Client: The target is the co-chaperonin GroES: MNYSMTFISPLVAEKFNQELPGCPTENRVLILSPKEVNQTKSGLIIPEQVKEGVPRKGVVVKSGEITEEYKTYRELVAVGRIVTYGLYAGKELEFETDKLSPALKQLLEKNVLTVLSMNEVVYSEPNN

The starting design is an 82-residue minibinder: GPEDVLKAIDEVEKNNGITKKNILDIVDDLLEIAKEKGPKARGALNELERIQDALLLNDDVPKKELEKKMKKARKILKKLQQ

In silico complex, binder last:
């Protein structure tokens, strides 16, 4: 249905971490994910019901302060990890890109940044 | 498809358009092709990710290095077509 997604490496995620302004609030995480397409390359519309229940994946680029209550998330949402979350979880953010490097600006043309609570992350995996 | 990516590579090289942006766009397309081919293309996938990292991590990449990355991308495309 969708084209295959490419995730940035942990090294690029760290560069994104250093260059993006701001920080998620307590126990929240900022995730870079490929933009969802609502059509195939042939123009076929992807039905809304097929999209329901299809989780999203992305790379963690920043985390807010992790309280003691959430300490088990520290390793699961470390910068660079690939995390899975629900399609409707979190909020997509728009950033002023003028101050970002050209390479990071280019990444934001094809990717979105989403902030969500760490407990909305349902799966975490290494990014090799 | 692979034919479209080869055309894009040829156009970039012919028209003196070897830039970081154009190489990154080509690498994105090649990554899609490599992922569709599955485990047999793991080597190509790894090479493409290294090119992507090198370009994304370094703000100033010399023209000679951009040319080397483009030549490598063309080689990888040939591997993916077989």
């Amino acid at each position: 249905m969708n084209y295959s997604m490419t995730f940035i490496s942990p090294l690029v995620a760290e560069k994104f971490n250093q260059e993006l302004p701001g920080c998620p609030t307590e126990n929240r995480v900022l995730i870079l994910s490929p933009k969802e397409v609502n059509q195939t390359k042939s123009g076929l519309i992807i039905p809304e019901q097929v999209k329901e229940g299809v989780p999203r994946k992305g790379v963690v680029v920043k985390s807010g302060e992790i309280t003691e209550e959430y300490k088990t998330y520290r390793e699961l949402v470390a910068v660079g990890r690939i995390v899975t979350y629900g399609l409707y979880a979190g909020k997509e953010l728009e950033f002023e890109t003028d101050k970002l490097s050209p390479a990071l600006k280019q990444l934001l043309e094809k990717n979105v940044l989403t902030v969500l609570s760490m407990n909305e992350v349902v799966y975490s995996e290494p990014n090799n | 498809g692979p034919e479209d990516v080869l055309k894009a590579i040829d156009e970039v090289e012919k028209n003196n358009g070897i830039t970081k942006k154009n190489i990154l766009d080509i690498v994105d397309d090649l990554l899609e092709i490599a992922k569709e081919k599955g485990p047999k293309a793991r080597g190509a996938l790894n090479e493409l990710e290294r090119i992507q990292d090198a370009l994304l991590l370094n703000d100033d990449v010399p023209k000679k290095e951009l040319e080397k990355k483009m030549k490598k991308a063309r080689k990888i495309l040939k591997k993916l077509q077989q």

How does it sit?

Consultant: All structures and binding changes here are computational predictions, not observations. The binder uses its second and third helices. On helix 2, K21, L24 and D25 meet target Q106, with salt bridges nearby, while L31 and K35 reach the target's N-terminal loop. On helix 3, D53 hydrogen-bonds to target S9, and L56 and L57 cover a largely nonpolar patch around target V12.

Client: The first variant combines D28P and L56I. D28 forms a salt bridge with target K110, and L56 touches target V12, A103 and L107.

Consultant: Together they are predicted to improve binding, and both enter the baseline. I56 keeps those partners, P28 has no steady contact, and binder L24 gains target A103, although the salt bridges from binder K21, D25 and D28 disappear. Better nonpolar fit may outweigh that loss, but neither mutation can be credited alone.

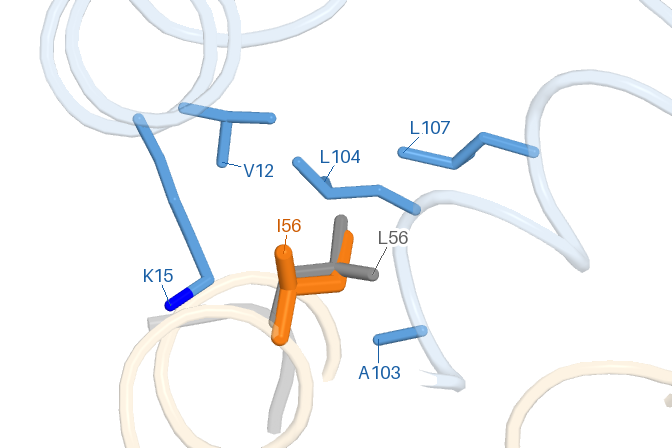
L56I near target V12, A103 and L107, with the old side chain gray, the new one orange and target residues blue. Each close-up shows one of several predicted models, with close polar atoms joined by dashes; a bond that most other predictions lack is treated as absent in the text.

Client: What about I56Y, at that same contact with target V12, A103 and L107?

Consultant: It is expected to reduce affinity sharply. No reliable binding arrangement emerges, perhaps because a space that accepts leucine or isoleucine cannot hold tyrosine's ring.

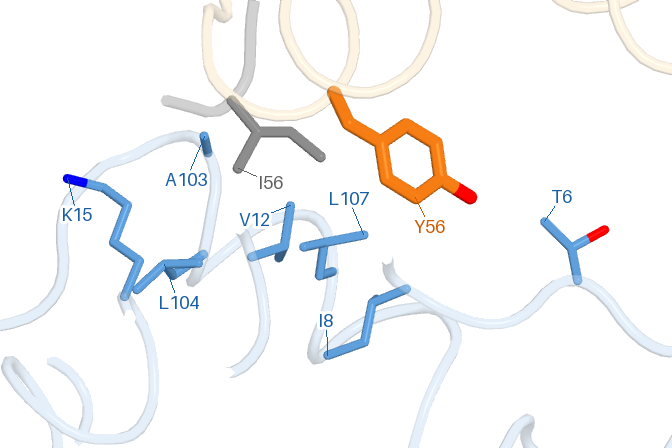
I56Y among target I8, V12, A103 and L107.

Client: And L57G? The leucine rests against target L11, V12 and K15.

Consultant: This is predicted to impair binding severely, leaving the binder's placement uncertain. Glycine removes the nonpolar side chain and may also loosen the helix.

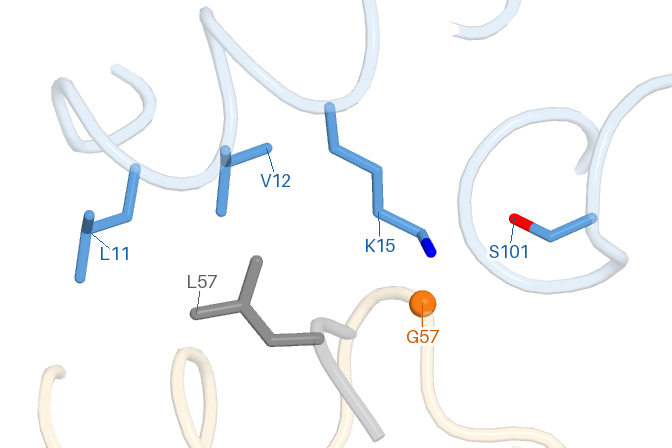
L57G overlaid on the baseline pose, beside target L11, V12 and K15.

Client: E49, on helix 3, has no steady target contact. What does E49M do?

Consultant: It is expected to enhance affinity greatly and joins the baseline. The binder shifts, and M49 lies against target F7, I8 and S9. Binder L31 and K35 now also touch F7, and Q52 hydrogen-bonds to its backbone, while K35 loses its bond to target M5. A flexible, nonpolar side chain probably suits this hydrophobic stretch better than a carboxylate.

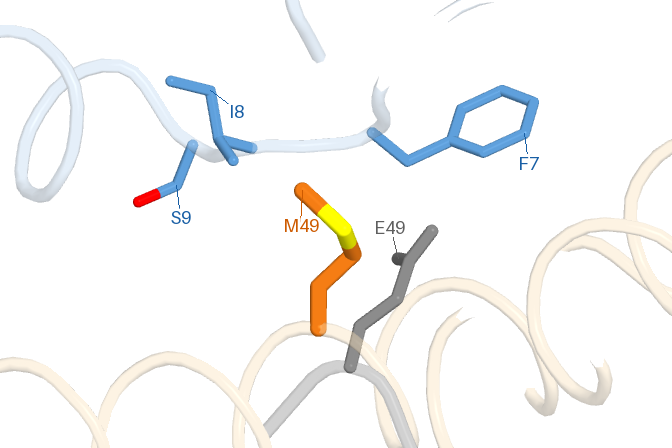
E49M beside target F7, I8 and S9.

Client: Suppose R42K comes with D53E. R42 has no lasting partner, while D53 hydrogen-bonds to target S9.

Consultant: The pair is predicted to impair binding. K42 grazes target N128; E53 keeps the hydrogen bond and presses against target S9 and L11. Binder L57 loses target V12, so the longer acid may disturb neighboring packing, though this variant cannot separate the mutations.

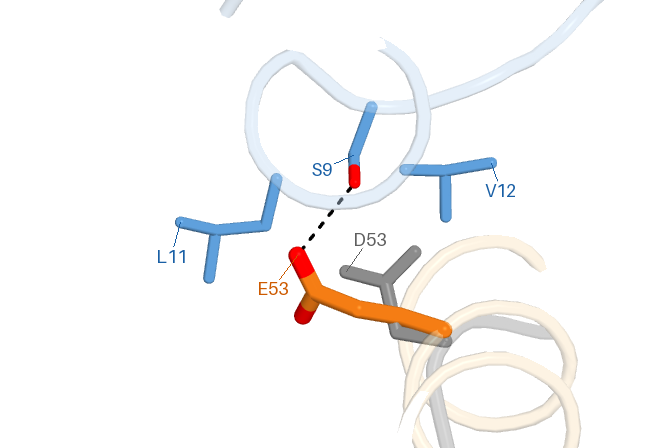
D53E, from the paired variant, near target S9, L11 and V12.

Client: How about D53W with L57D, changing the contacts to target S9 and to L11, V12 and K15?

Consultant: That combination is expected to reduce affinity greatly, and it yields no dependable complex. Bulk replacing a small hydrogen-bond acceptor, or charge placed against nonpolar residues, could each be responsible.

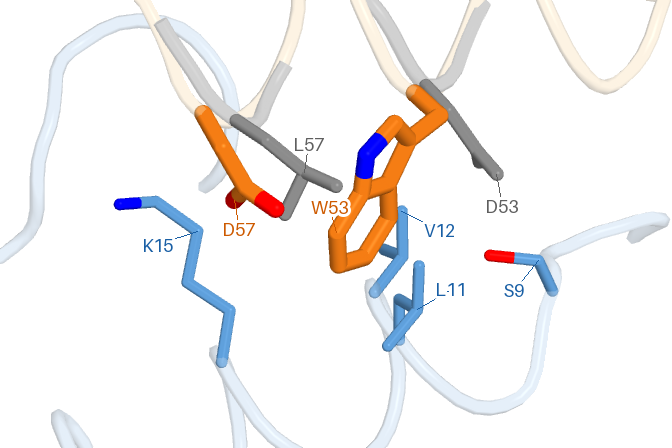
D53W and L57D overlaid on the baseline pose, near target S9, L11, V12 and K15.

Client: M49 lies on target F7, I8 and S9. What happens with M49R?

Consultant: Arginine is predicted to impair binding. In a shifted pose, it hydrogen-bonds to target N127 and the backbone of S4 and F7, and touches M5 and S9. However, binder L31, K35 and Q52 all let go of F7. The new polar bonds apparently cannot replace that cluster.

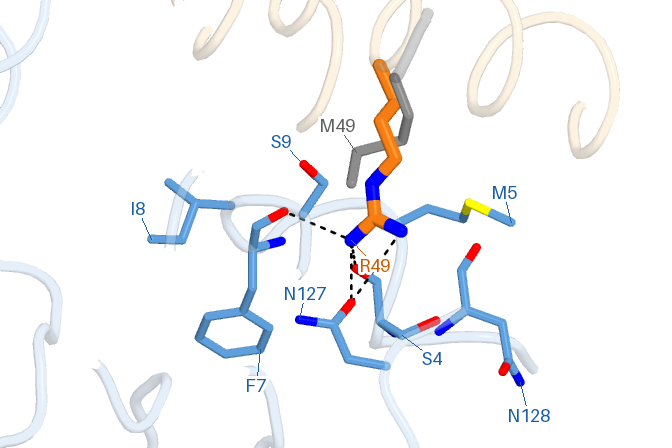
M49R with target S4, M5, F7, S9 and N127.

Client: D25 hydrogen-bonds to target Q106. How does D25L fare?

Consultant: It is expected to reduce affinity. Leucine only brushes Q106, and the missing hydrogen bond is the likely cost.

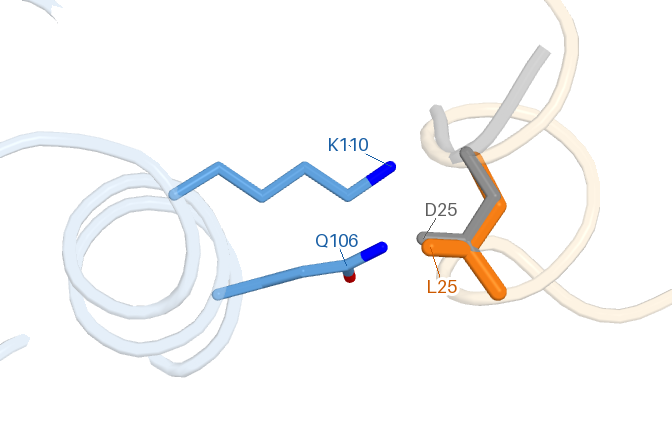
D25L near target Q106 and K110.

Client: And L31Q, where the leucine sits against target F7?

Consultant: The prediction is impaired binding. Glutamine makes only glancing contact with target M5, T6 and F7, and binder M49 loses F7 too. This suggests that the nonpolar side chains around the ring support one another.

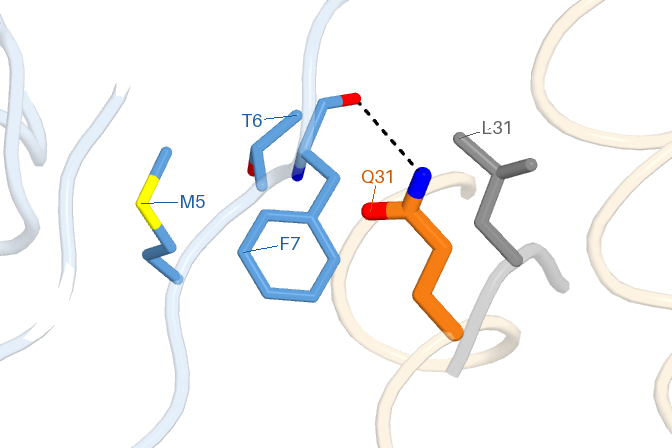
L31Q beside target M5, T6 and F7.

Client: Q52 hydrogen-bonds to the backbone of target F7. What about Q52M?

Consultant: Methionine here is expected to reduce affinity. It scarcely reaches target L107, although binder L24 gains contact with target Q106. An exposed loop backbone offers polar groups, which probably favor glutamine's amide.

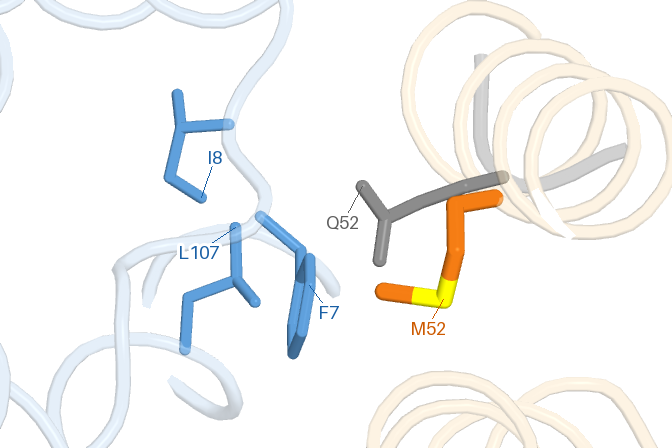
Q52M near target F7, I8 and L107.

Client: What does D53E do alone, at the hydrogen bond to target S9?

Consultant: By itself, it is predicted to impair binding. E53 keeps the bond and adds packing against S9, and binder E32 gains a salt bridge with target K41. These contacts don't explain the result, but the shorter aspartate is favored even without R42K.

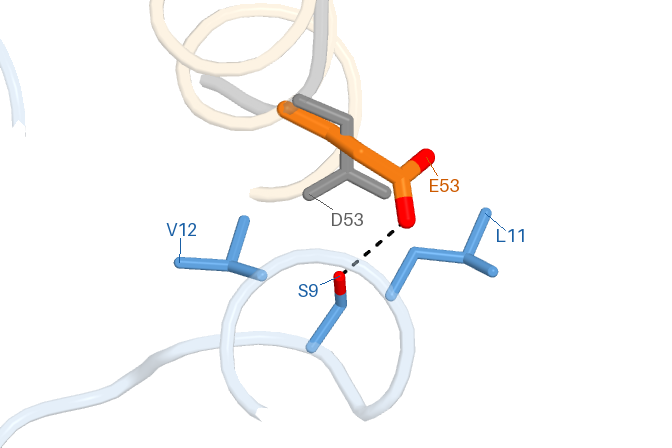
D53E alone, near target S9, L11 and V12.

Client: Take D25A with L55Y. D25 bonds to target Q106, and L55 just grazes target A103.

Consultant: A large reduction in affinity is expected, with no trustworthy placement of the binder. The lost hydrogen bond, tyrosine's bulk or both may contribute.

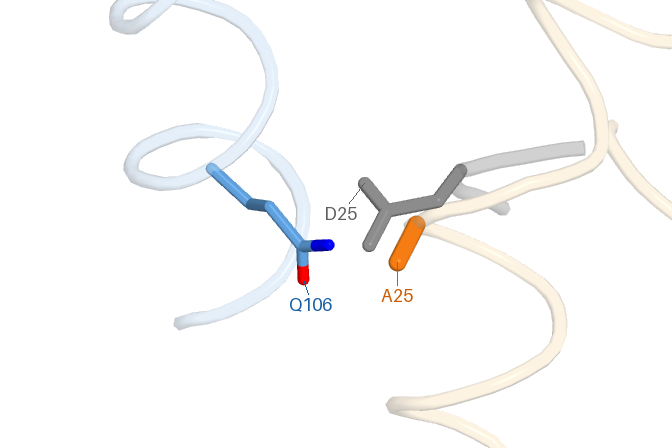
D25A beside target Q106.

Client: L24 rests on target A103. How does L24F compare?

Consultant: It is predicted to impair binding severely. The ring reaches target A103, Q106 and L107, but binder K21 loses its packing and backbone hydrogen bond with Q106. The larger side chain seems to gain its contacts at a neighbor's expense.

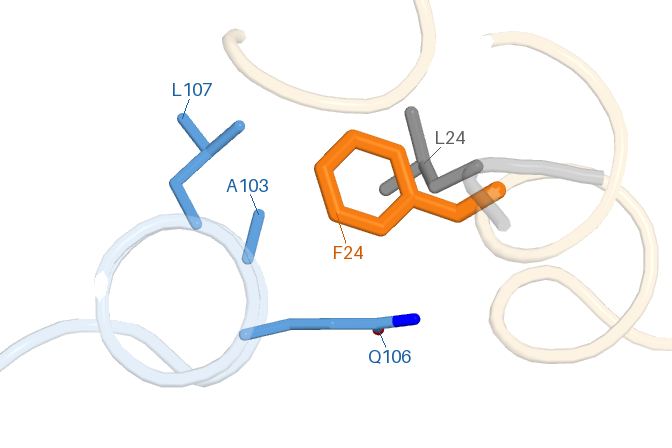
L24F with target A103, Q106 and L107.

Client: What about L55R, given that leucine's faint contact with target A103?

Consultant: This is expected to reduce affinity sharply, and the bound arrangement is unresolved. So faint a contact explains little; leucine may instead support the binder's own helix packing, where a charge would be costly.

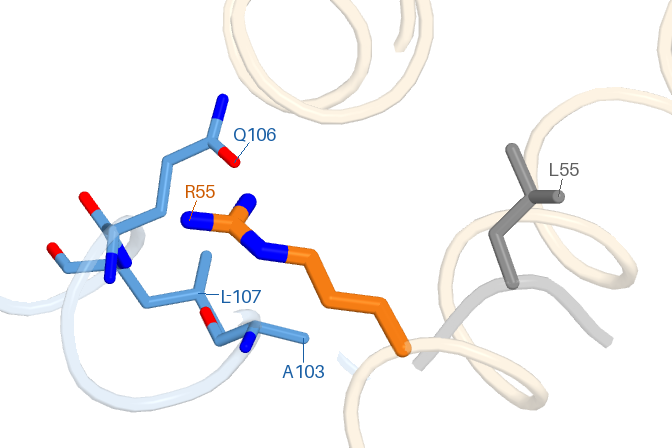
L55R overlaid on the baseline pose, near target A103, Q106 and L107.

Client: And K21N with L24Y? K21 holds target Q106, while L24 touches target A103.

Consultant: Together they are predicted to impair binding greatly, with no convincing docked structure. Crowding by an aromatic ring at position 24 would agree with L24F, but K21N may contribute too.

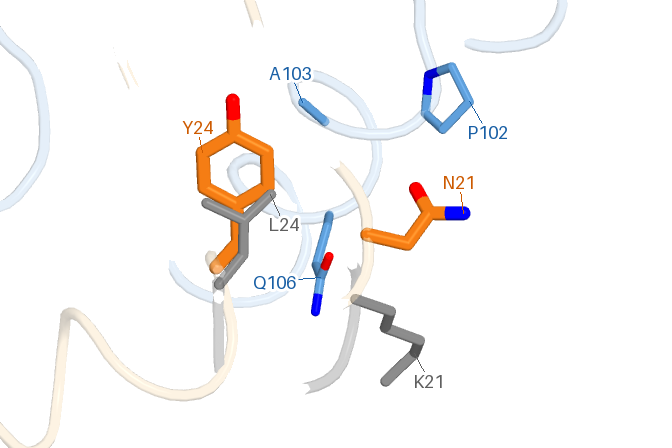
K21N and L24Y near target P102, A103 and Q106.

Client: L45, on helix 3, makes no consistent target contact. What does L45F do?

Consultant: It is expected to enhance affinity and is carried into the baseline. F45 reaches target F7, and binder E32 gains contact with target S4. The larger ring probably spans a gap that leucine cannot, extending the nonpolar cluster.

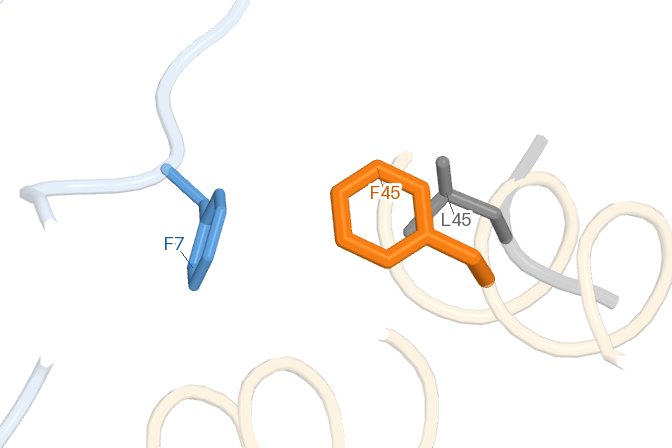
L45F beside target F7.

Client: Which design ranks best overall?

Consultant: The one carrying D28P, L45F, E49M and L56I, which together are predicted to improve binding greatly over the start. Its sequence is: GPEDVLKAIDEVEKNNGITKKNILDIVPDLLEIAKEKGPKARGAFNELMRIQDALILNDDVPKKELEKKMKKARKILKKLQQ

In its confidently modelled interface, binder P28, D29 and E32 also lie against target Y3, with hydrogen bonds from D29 to that tyrosine and from E32 to target S4.

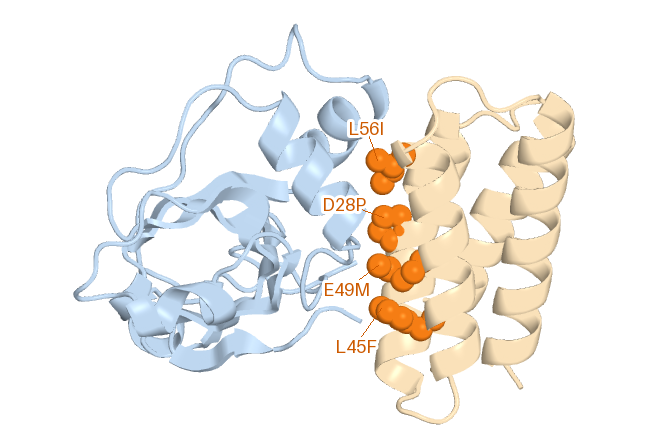
The whole final complex, with GroES pale blue, the binder pale orange and side chains that differ from the start as orange spheres.

Client: So what does this target want from a binder?

Consultant: The predictions favor nonpolar cover in two places. Around target F7, that means binder L31, an aromatic F45 and a flexible M49. Across target L11, V12 and A103, it means medium-sized aliphatic side chains: binder L24, I56 and L57, with leucine retained at 55. They also favor specific hydrogen bonds, from binder K21's backbone and D25 to target Q106, from Q52 to target F7's backbone, and from a short D53 to target S9.

They disfavor aromatic bulk at binder positions 24 and 56, charge at 49 or 55, glutamine at 31, a longer acid at 53, stripping the side chain from 57, and nonpolar replacements at 25 or 52.